# Mutating an antibody Fv against a phage head closure protein

## The starting design

The starting design was an antibody Fv set against the strands and loops of a phage head closure protein from Bacteroidales. All structures and outcomes here were computed, and experiments might show different effects on binding.

Target sequence, possibly a single domain: MRAGQLNEHIVFQELITTISETGAQRREYQDVLSIKAKRKKITTAIGDGEEAKEAFIGNTVIFQCRKYPEINEDMRIRWQGRTYGITLLDYQREDNTYIITCSKINK

Starting Fv: VH: QVQLVQSGAEVKKPGASVKVSCKASGYTFTRSVMHWVRQAPGQGLEWMGETFAKTGTTTYNEKFKGKATMTRDTSTSTAYMELSSLRSEDTAVYYCTITGLFKTQFKYWGQGTLVTVSS VL: DIVMTQTPLSLSVTPGQPASISCRSSQSLLNEFDENELEWYLQKPGQSPKLLIYKVSERESGVPDRFSGSGSGTDFTLKISRVEAEDVGVYYCFQDVYGTKTFGQGTKLEIK

Predicted starting complex, target first:
């Protein structure tokens, strides 16, 4: 079990439609942006006035990265050989970063 | 291979508007962020704003809000920057440049478009 | 907005001699990820700007090794170990750490 923030390298992907020489359409995710990020701990509040517990919840991962205009909720994140869908993209105006809540896309 | 080709020089009177184009080729346009940079005669470079080509989402430098309108057409792989209510101090060269494509730096630039505002 | 201040604004150099350009930012360019995000661009006469250095000290592909960058926090330097005639133009430092992207005023390099 680990607590705190971990420095990571993440790759954003977007769905690209391409047309083959024969005119067939292909839709596949392609890498579009590779950046540094911090992995955030997940804190939950439980019960009346109880302190929030630090936890990693299942297939959920939270990243913080610098804002880039390419980043949007339709993208996926590739990290440590796995692919994640973006469920929340939360802009932090004070430091110009995104807090990104992601869910692992199961096999 | 990556190429950004801008529209030609423009001469305008005060109060008019102008629309500068930047046609991209050699890469997948929707994977890039288009930026516009101004250079007044004898002056330095100023970042004006950026547009994500896929969505059209635009962020302006506060200095140019209300003056500049940045758009794009994904079917022609072309970005546009329109300047309204032109004044003599809007005389400058306007460059397009891109980020994205695994790059966060301005590696590829258009040739620049001179806009001259004179009475 | 971050102010990027270059010194000198102009310099004249004998070919083969070194040149040094300073860039100072009004705020630290060290981001929350412990990266100094400073770039240097060269605009040769009649040309569009061209990337020379990124992340303070990384040379872009095709940039000669006589160009080097250094510094951290608020103070940065571009050095040319031996100036050549093709190095004439205006040099700009550039930051992209905060929301508004900012160039320095430029430093014009000329040959004596």
């Amino acid at each position: 079990m680990r607590a705190g923030q971990l420095n990571e390298h993440i790759v954003f992907q977007e769905l690209i439609t391409t047309i083959s020489e024969t005119g067939a359409q292909r839709r596949e995710y392609q890498d579009v942006l590779s950046i540094k990020a911090k992995r955030k701990k997940i804190t939950t509040a439980i019960g009346d006035g109880e302190e929030a517990k630090e936890a990693f919840i299942g297939n959920t991962v939270i990243f913080q990265c610098r804002k880039y205009p390419e980043i949007n909720e339709d993208m996926r994140i590739r990290w440590q050989g796995r692919t994640y869908g973006i469920t929340l993209l939360d802009y932090q105006r004070e430091d110009n970063t995104y807090i990104i809540t992601c869910s692992k896309i199961n096999k | 291979q990556v190429q950004l080709v801008q529209s030609g020089a423009e001469v305008k009177k005060p109060g008019a508007s102008v629309k500068v184009s930047c046609k991209a080729s050699g890469y997948t346009f929707t994977r890039s962020v288009m930026h516009w940079v101004r250079q007044a005669p004898g002056q330095g470079l100023e970042w004006m704003g950026e547009t994500f080509a896929k969505t059209g989402t635009t962020t302006y430098n506060e200095k140019f809000k209300g003056k500049a309108t940045m758009t794009r057409d994904t079917s022609t792989s072309t970005a546009y920057m329109e300047l309204s209510s032109l004044r003599s101090e809007d005389t400058a060269v306007y460059y397009c440049t891109i980020t994205g494509l695994f790059k966060t730096q301005f590696k590829y630039w258009g040739q620049g478009t001179l806009v001259t505002v004179s009475s | 907005d971050i102010v990027m201040t270059q010194t000198p604004l102009s310099l004249s150099v004998t070919p083969g001699q070194p040149a040094s350009i300073s860039c100072r930012s009004s705020q630290s360019l060290l981001n929350e990820f412990d990266e100094n995000e400073l770039e240097w661009y060269l605009q040769k006469p009649g040309q569009s700007p061209k990337l020379l250095i990124y992340k303070v000290s990384e040379r872009e592909s095709g940039v000669p090794d006589r160009f080097s960058g250094s510094g951290s926090g608020t103070d940065f330097t571009l050095k040319i170990s031996r100036v050549e005639a093709e190095d004439v133009g205006v040099y700009y430092c550039f930051q992209d750490v905060y929301g508004t992207k900012t160039f320095g005023q430029g430093t014009k390099l000329e040959i004596k």

Numbering runs sequentially along each chain. Binder residues carry the prefix VH or VL, and unprefixed residues belong to the target.

VH Val33 and VH Phe52 rested against Pro69, VH Lys54 formed a salt bridge with Glu14, and VH Phe102 lay along Asp31 to Ser34. VL Phe33 covered Ala37, Lys38 and Gln64 to Arg66, while VL Asp96 paired with Arg66. Each candidate was made from, and compared with, the best design so far, called the incumbent.

## VH Val33→Thr + VL Gly99→Pro

This pair of mutations ranked better than the start and became the incumbent. In CDR-H1, threonine kept valine's contact with Pro69 while adding a hydroxyl. In CDR-L3, glycine had only grazed Asn96, whereas proline lay against both Asn96 and Arg93. Either change could have supplied the gain.

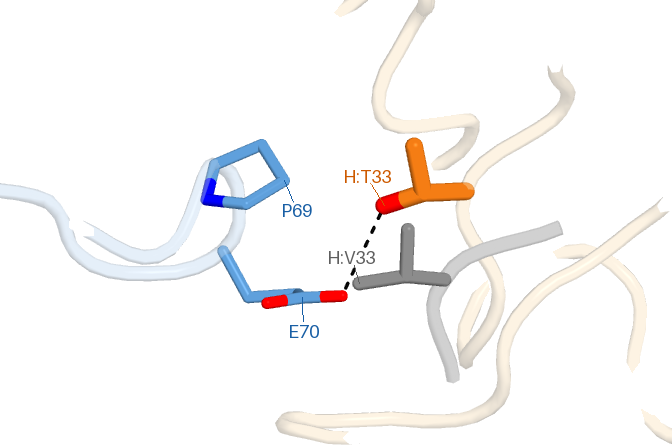
VH Val33→Thr beside Pro69 and Glu70, with the old side chain gray, the new one orange and target residues blue. These views use one predicted model apiece and draw its polar contacts as dashes; the description keeps to bonds found in a majority of the models.

## VH Gly100→Leu

Leucine at this CDR-H3 position raised predicted affinity greatly and was carried forward. Direct contacts did not explain the gain, since both residues merely brushed Glu70. Leucine may have restrained the flexible loop or supported it from within the Fv. Elsewhere, VH Glu62 reached Arg93 and VL Phe33 reached Thr97.

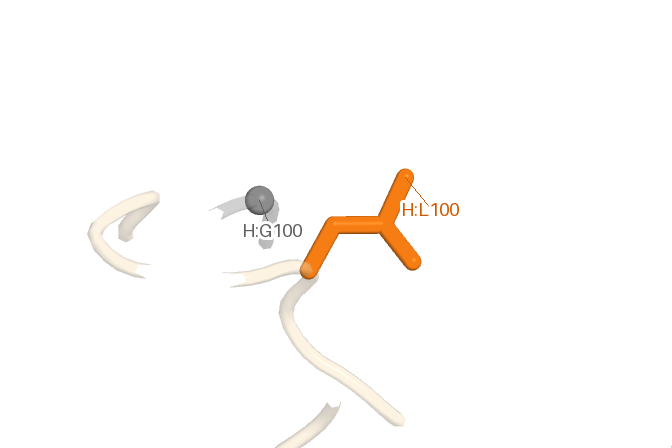
VH Gly100→Leu, with no target residue near enough to be drawn.

## VL Glu32→Leu + VL Phe33→Trp + VL Pro99→Gly

With these mutations the ranking was essentially unchanged, and the incumbent stayed. In CDR-L1, leucine exchanged a salt bridge to Lys38 for contact with Gln64 and Thr97. Tryptophan kept Lys38 and Cys65 but moved toward Lys36 and Ala37, while glycine gave up proline's contact with Arg93. The incumbent's hydrogen bond from VH Thr33 to Glu70 also disappeared. New packing may have offset these losses.

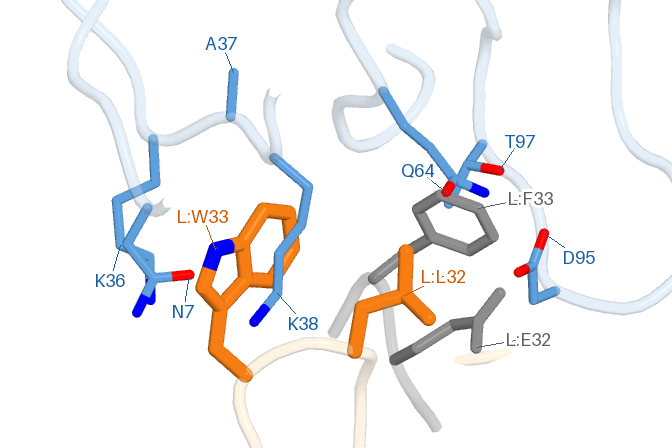
VL Phe33→Trp and VL Glu32→Leu near Lys36, Lys38, Gln64 and Thr97, with the old binder superimposed on the new pose.

## VL Phe33→Gly

Replacing this phenylalanine with glycine left the Fv far less likely to bind, by the model. The ring had spanned Lys38, Gln64, Cys65, Arg66 and Thr97, and without it no reliable placement emerged. Because the mutation stood alone, it pointed to this side chain as an anchor, probably one that buries the nonpolar portions of largely polar neighbours.

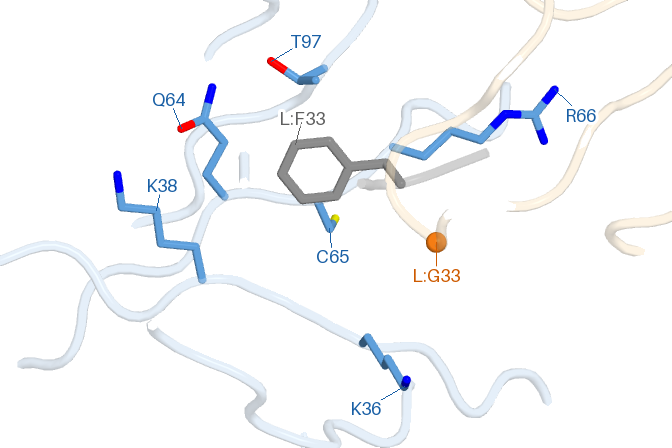
VL Phe33→Gly among Lys38, Gln64, Cys65, Arg66 and Thr97.

## VH Phe102→Leu + VL Thr100→Glu

The calculation strongly disfavored this combination. In CDR-H3, phenylalanine had contacted Val32, Leu33, Tyr68 and Glu70. Leucine retained the backbone hydrogen bond to Glu70 and reached Ile35, but lost the packing with Val32 and Glu70. In CDR-L3, glutamate turned a hydrogen bond with Arg93 into a salt bridge. A poorer fit without the flat ring was a plausible cause, though the glutamate could also have contributed.

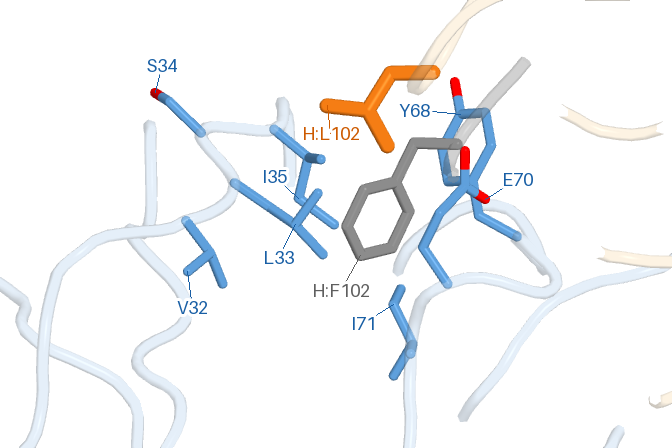
VH Phe102→Leu beside Val32, Leu33, Ile35, Tyr68 and Glu70.

## VH Leu100→Gly + VH Leu101→Val + VH Thr104→Ser

Shrinking these CDR-H3 side chains gave a candidate that ranked far worse, and the model could not place it with confidence. Of the original residues, only VH Leu101 had made substantial contact, with Glu70. The candidate also undid the earlier glycine-to-leucine gain, so a less well supported loop may have been responsible.

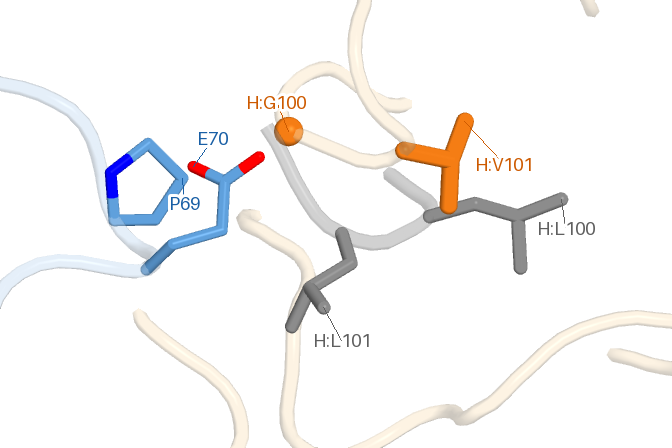
VH Leu101→Val and VH Leu100→Gly near Pro69 and Glu70.

## VH Thr55→Tyr + VH Phe102→Met + VL Phe33→Thr

Predicted affinity fell steeply with this set, and the binding mode became uncertain. Both phenylalanines gave way to nonaromatic residues, while a bulky tyrosine replaced the CDR-H2 threonine that had touched Asn72. Losing the rings seemed the likelier cause, although the tyrosine's effect could not be separated.

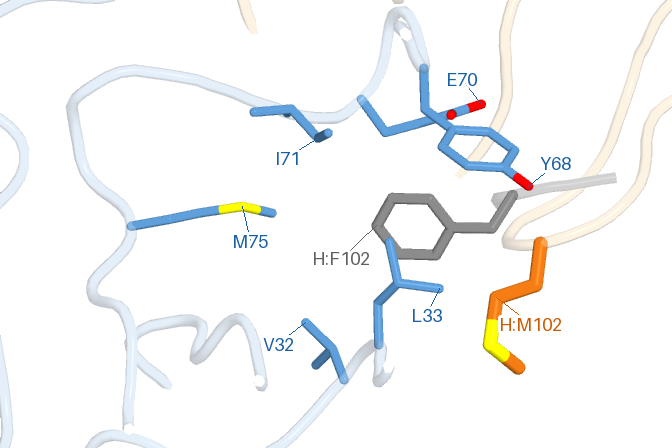
VH Phe102→Met near Val32, Leu33, Tyr68 and Glu70, with the variant superimposed on the earlier design's pose.

## VH Phe102→Tyr

Adding a single hydroxyl to this ring made the design rank far worse. Tyrosine met the same residues as phenylalanine and kept the backbone bond to Glu70, so its own contacts did not account for the drop. Nearby, however, VH Thr33 lost Pro69 and Glu70, and VH Glu50 lost Pro69. The hydroxyl may have been costly to bury in a snug, largely hydrophobic site, displacing the surrounding loops.

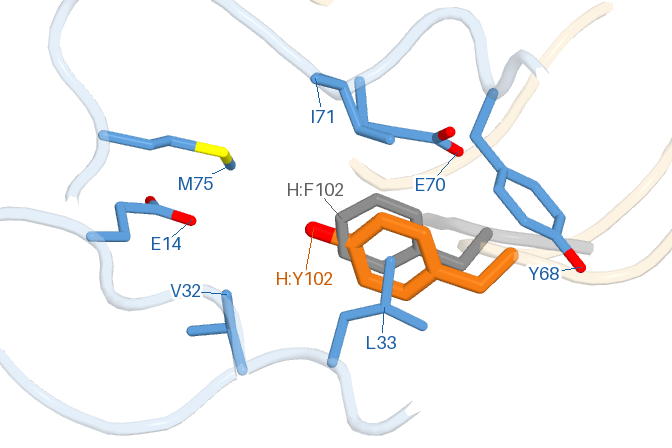
VH Phe102→Tyr among Val32, Leu33, Tyr68, Glu70, Ile71 and Met75.

## VH Thr33→Tyr + VL Val97→Ser + VL Thr100→Tyr

By the model, this candidate was much less likely to bind, and it had no dependable pose. VH Thr33 had fitted against Pro69 and hydrogen-bonded to Glu70, while VL Thr100 had bonded to Arg93. Tyrosines may have crowded either site. VL Val97 had bonded to Asn96 through its backbone, which serine could in principle also do.

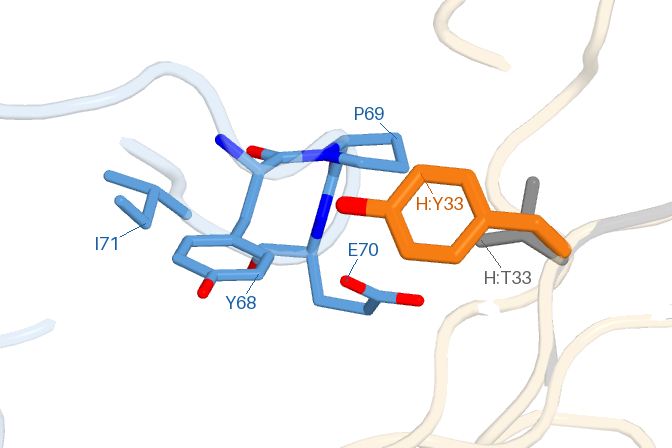
VH Thr33→Tyr near Tyr68, Pro69, Glu70 and Ile71, with the variant overlaid on the earlier design's pose.

## VH Phe52→Met + VL Phe33→Trp + VL Asp34→Ser

These substitutions were heavily disfavored by the calculation. In CDR-H2, methionine still lay against Pro69 and Glu70. In CDR-L1, tryptophan kept most of phenylalanine's partners but lost Arg66, and serine gave up aspartate's salt bridge to that same arginine. Since tryptophan had been tolerated in another combination, suspicion fell on the weakened hold on Arg66 or the missing ring over Pro69.

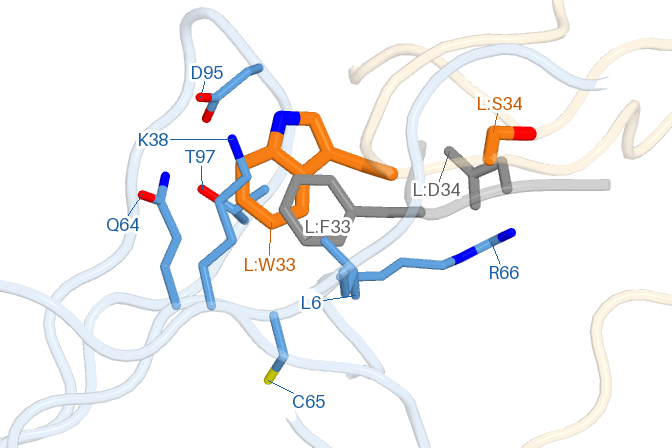
VL Phe33→Trp and VL Asp34→Ser near Lys38, Gln64, Cys65, Arg66 and Thr97.

## VH Glu50→Asp + VH Thr55→Leu + VL Pro99→Ser

Predicted affinity was higher with these mutations, and the candidate became the incumbent. Serine preserved proline's contacts with Arg93 and Asn96 and added a hydrogen bond to the Arg93 backbone. Leucine, like threonine, lay against Asn72. The shorter aspartate lost the salt bridge to Lys67 and drew back from Pro69, so that bridge was evidently dispensable here. The new hydrogen bond offered a possible explanation, but no mutation was tested alone.

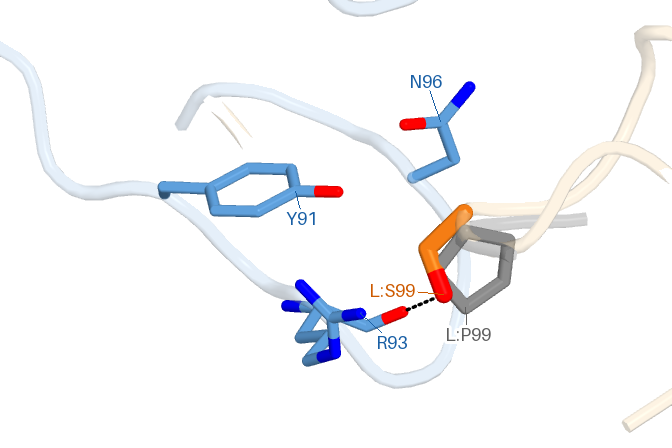
VL Pro99→Ser beside Tyr91, Arg93 and Asn96.

## VL Phe33→Lys

Lysine in place of this ring ranked far worse. Phenylalanine, which by now also touched Leu6, had filled a broad patch, whereas lysine found no lasting contact. The pose shifted, and VL Glu32 lost its salt bridge to Lys38. A flexible, positive side chain was probably a poor match for a site flanked by Lys38 and Arg66.

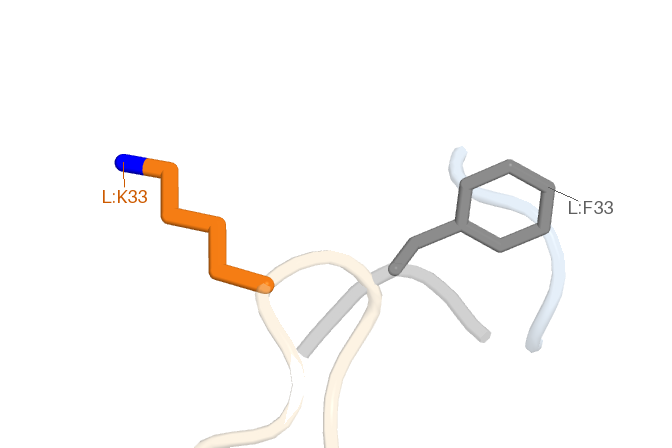
VL Phe33→Lys, with the old binder superimposed on the new pose and no target residue close enough to be drawn.

## VH Phe52→Asp + VH Leu101→Arg + VL Asp96→Glu

This set lowered predicted affinity sharply. Arginine made new salt bridges with Glu14 and Glu70, and glutamate preserved the bonds to Arg66. Aspartate, however, abandoned phenylalanine's contacts with Pro69 and Glu70, perhaps repelled by the latter. The Fv moved, separating VH Thr33 from that loop and VH Lys54 from Glu14. The added charge pairs did not make up for what was lost.

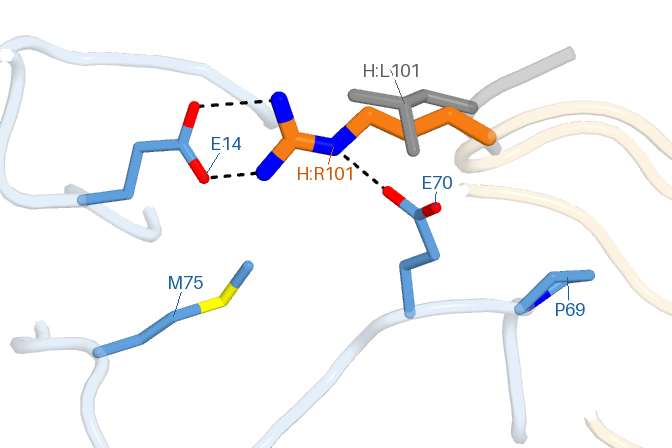
VH Leu101→Arg near Glu14, Pro69, Glu70 and Met75.

## VH Leu55→Asp + VH Phe102→Leu

The model rated this pair far less likely to bind. Aspartate lost the contact with Asn72, and leucine again traded packing with Val32 and Glu70 for Ile35. As before, VH Arg31 lost its salt bridge to Glu14 and VH Thr33 its bond to Glu70. The same pattern alongside a different partner mutation strengthened the case against leucine at VH position 102, without isolating it.

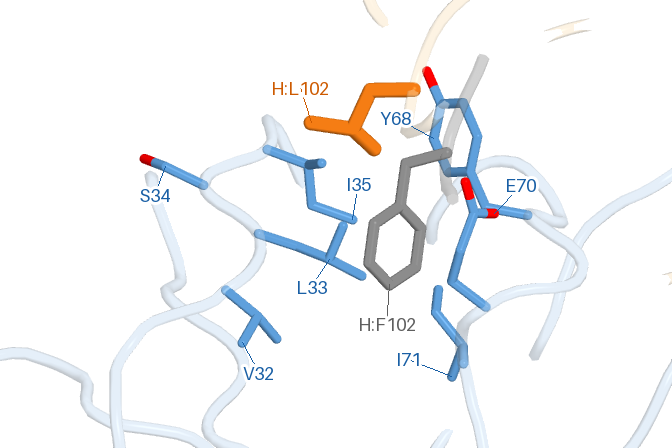
VH Phe102→Leu among Val32, Leu33, Ile35, Tyr68 and Glu70.

## VH Phe52→Asn + VL Phe33→Ser

Exchanging these rings for small polar residues was strongly disfavored, and no trustworthy pose resulted. Neither replacement could be expected to cover as much surface, whether over Pro69 or between Lys38 and Arg66. The change in VL might have sufficed, given the earlier result with glycine.

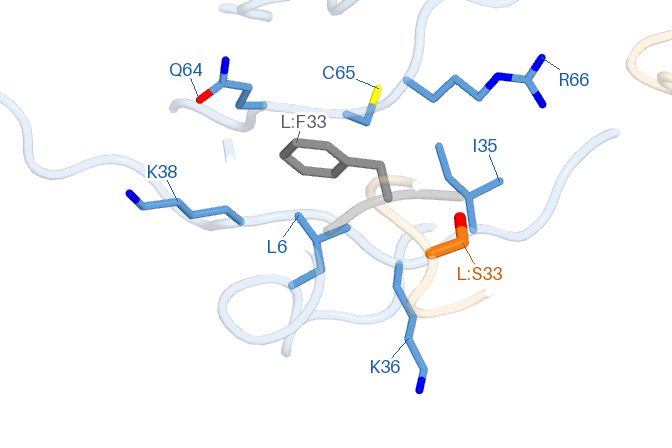
VL Phe33→Ser near Leu6, Lys38, Gln64, Cys65 and Arg66.

## VH Leu100→Arg + VH Thr104→Glu

With these charges in CDR-H3, the candidate ranked far worse and its placement was unresolved. The original residues had only skimmed Glu70 and Arg66, respectively. Although each new charge was opposite to that of its target neighbour, any attraction may have been outweighed by disruption of the loop.

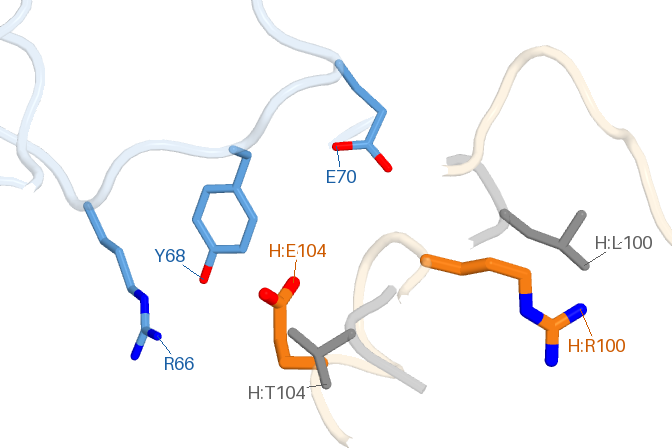
VH Thr104→Glu and VH Leu100→Arg near Arg66, Tyr68 and Glu70.

## VH Thr33→Val

Restoring the original valine lowered predicted affinity, and the incumbent was retained. Valine touched Pro69 and Glu70 but could not make threonine's hydrogen bond to Glu70. Farther away, VH Tyr60 and VH Glu62 lost their bonds to Arg93. Since the two side chains are similar in shape, the hydroxyl probably helped to position the Fv in this background.

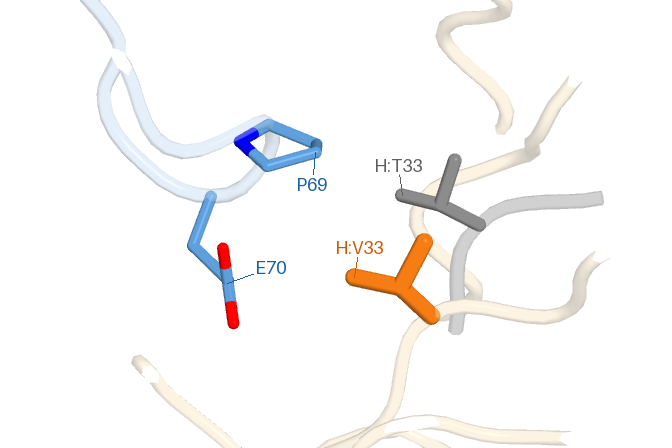
VH Thr33→Val beside Pro69 and Glu70.

## The final design

The best design overall carried VH Val33→Thr + VH Glu50→Asp + VH Thr55→Leu + VH Gly100→Leu + VL Gly99→Ser. It ranked far better than the start, and its interface was predicted with confidence.

Final Fv: VH: QVQLVQSGAEVKKPGASVKVSCKASGYTFTRSTMHWVRQAPGQGLEWMGDTFAKLGTTTYNEKFKGKATMTRDTSTSTAYMELSSLRSEDTAVYYCTITLLFKTQFKYWGQGTLVTVSS VL: DIVMTQTPLSLSVTPGQPASISCRSSQSLLNEFDENELEWYLQKPGQSPKLLIYKVSERESGVPDRFSGSGSGTDFTLKISRVEAEDVGVYYCFQDVYSTKTFGQGTKLEIK

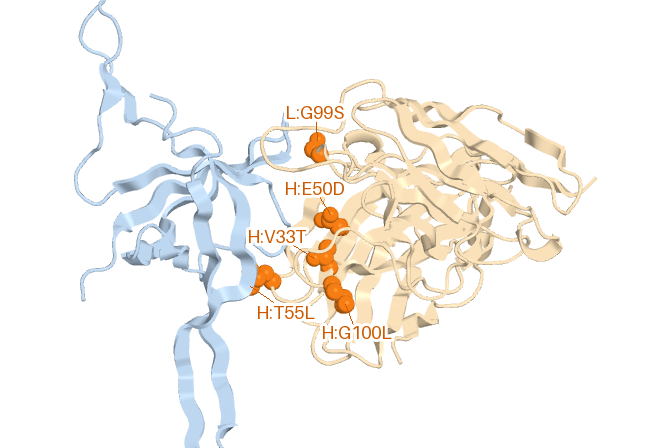
The final complex, with the target pale blue, the binder pale orange and side chains that differ from the start as orange spheres.

## What the target wants from a binder

The predictions favored two aromatic anchors: VL Phe33 between Lys38 and Arg66, and VH Phe102 against Val32, Leu33 and Tyr68. Tryptophan was tolerated at the first in one combination, whereas even tyrosine was disfavored at the second. Behind the interface, VH position 100 favored leucine over glycine, probably for loop support.

The Pro69–Glu70 loop was best served by a small hydrogen-bonding threonine at VH position 33. Retaining VH Phe52 there, and VL Asp34 and VL Asp96 against Arg66, also appeared prudent, as did serine at VL position 99 beside Arg93, although none was tested in isolation.

The calculations argued against small or charged replacements for the rings and against stripping down CDR-H3. They also discouraged pursuing salt bridges at the expense of packing, since new charge pairs did not rescue candidates that had lost an aromatic contact.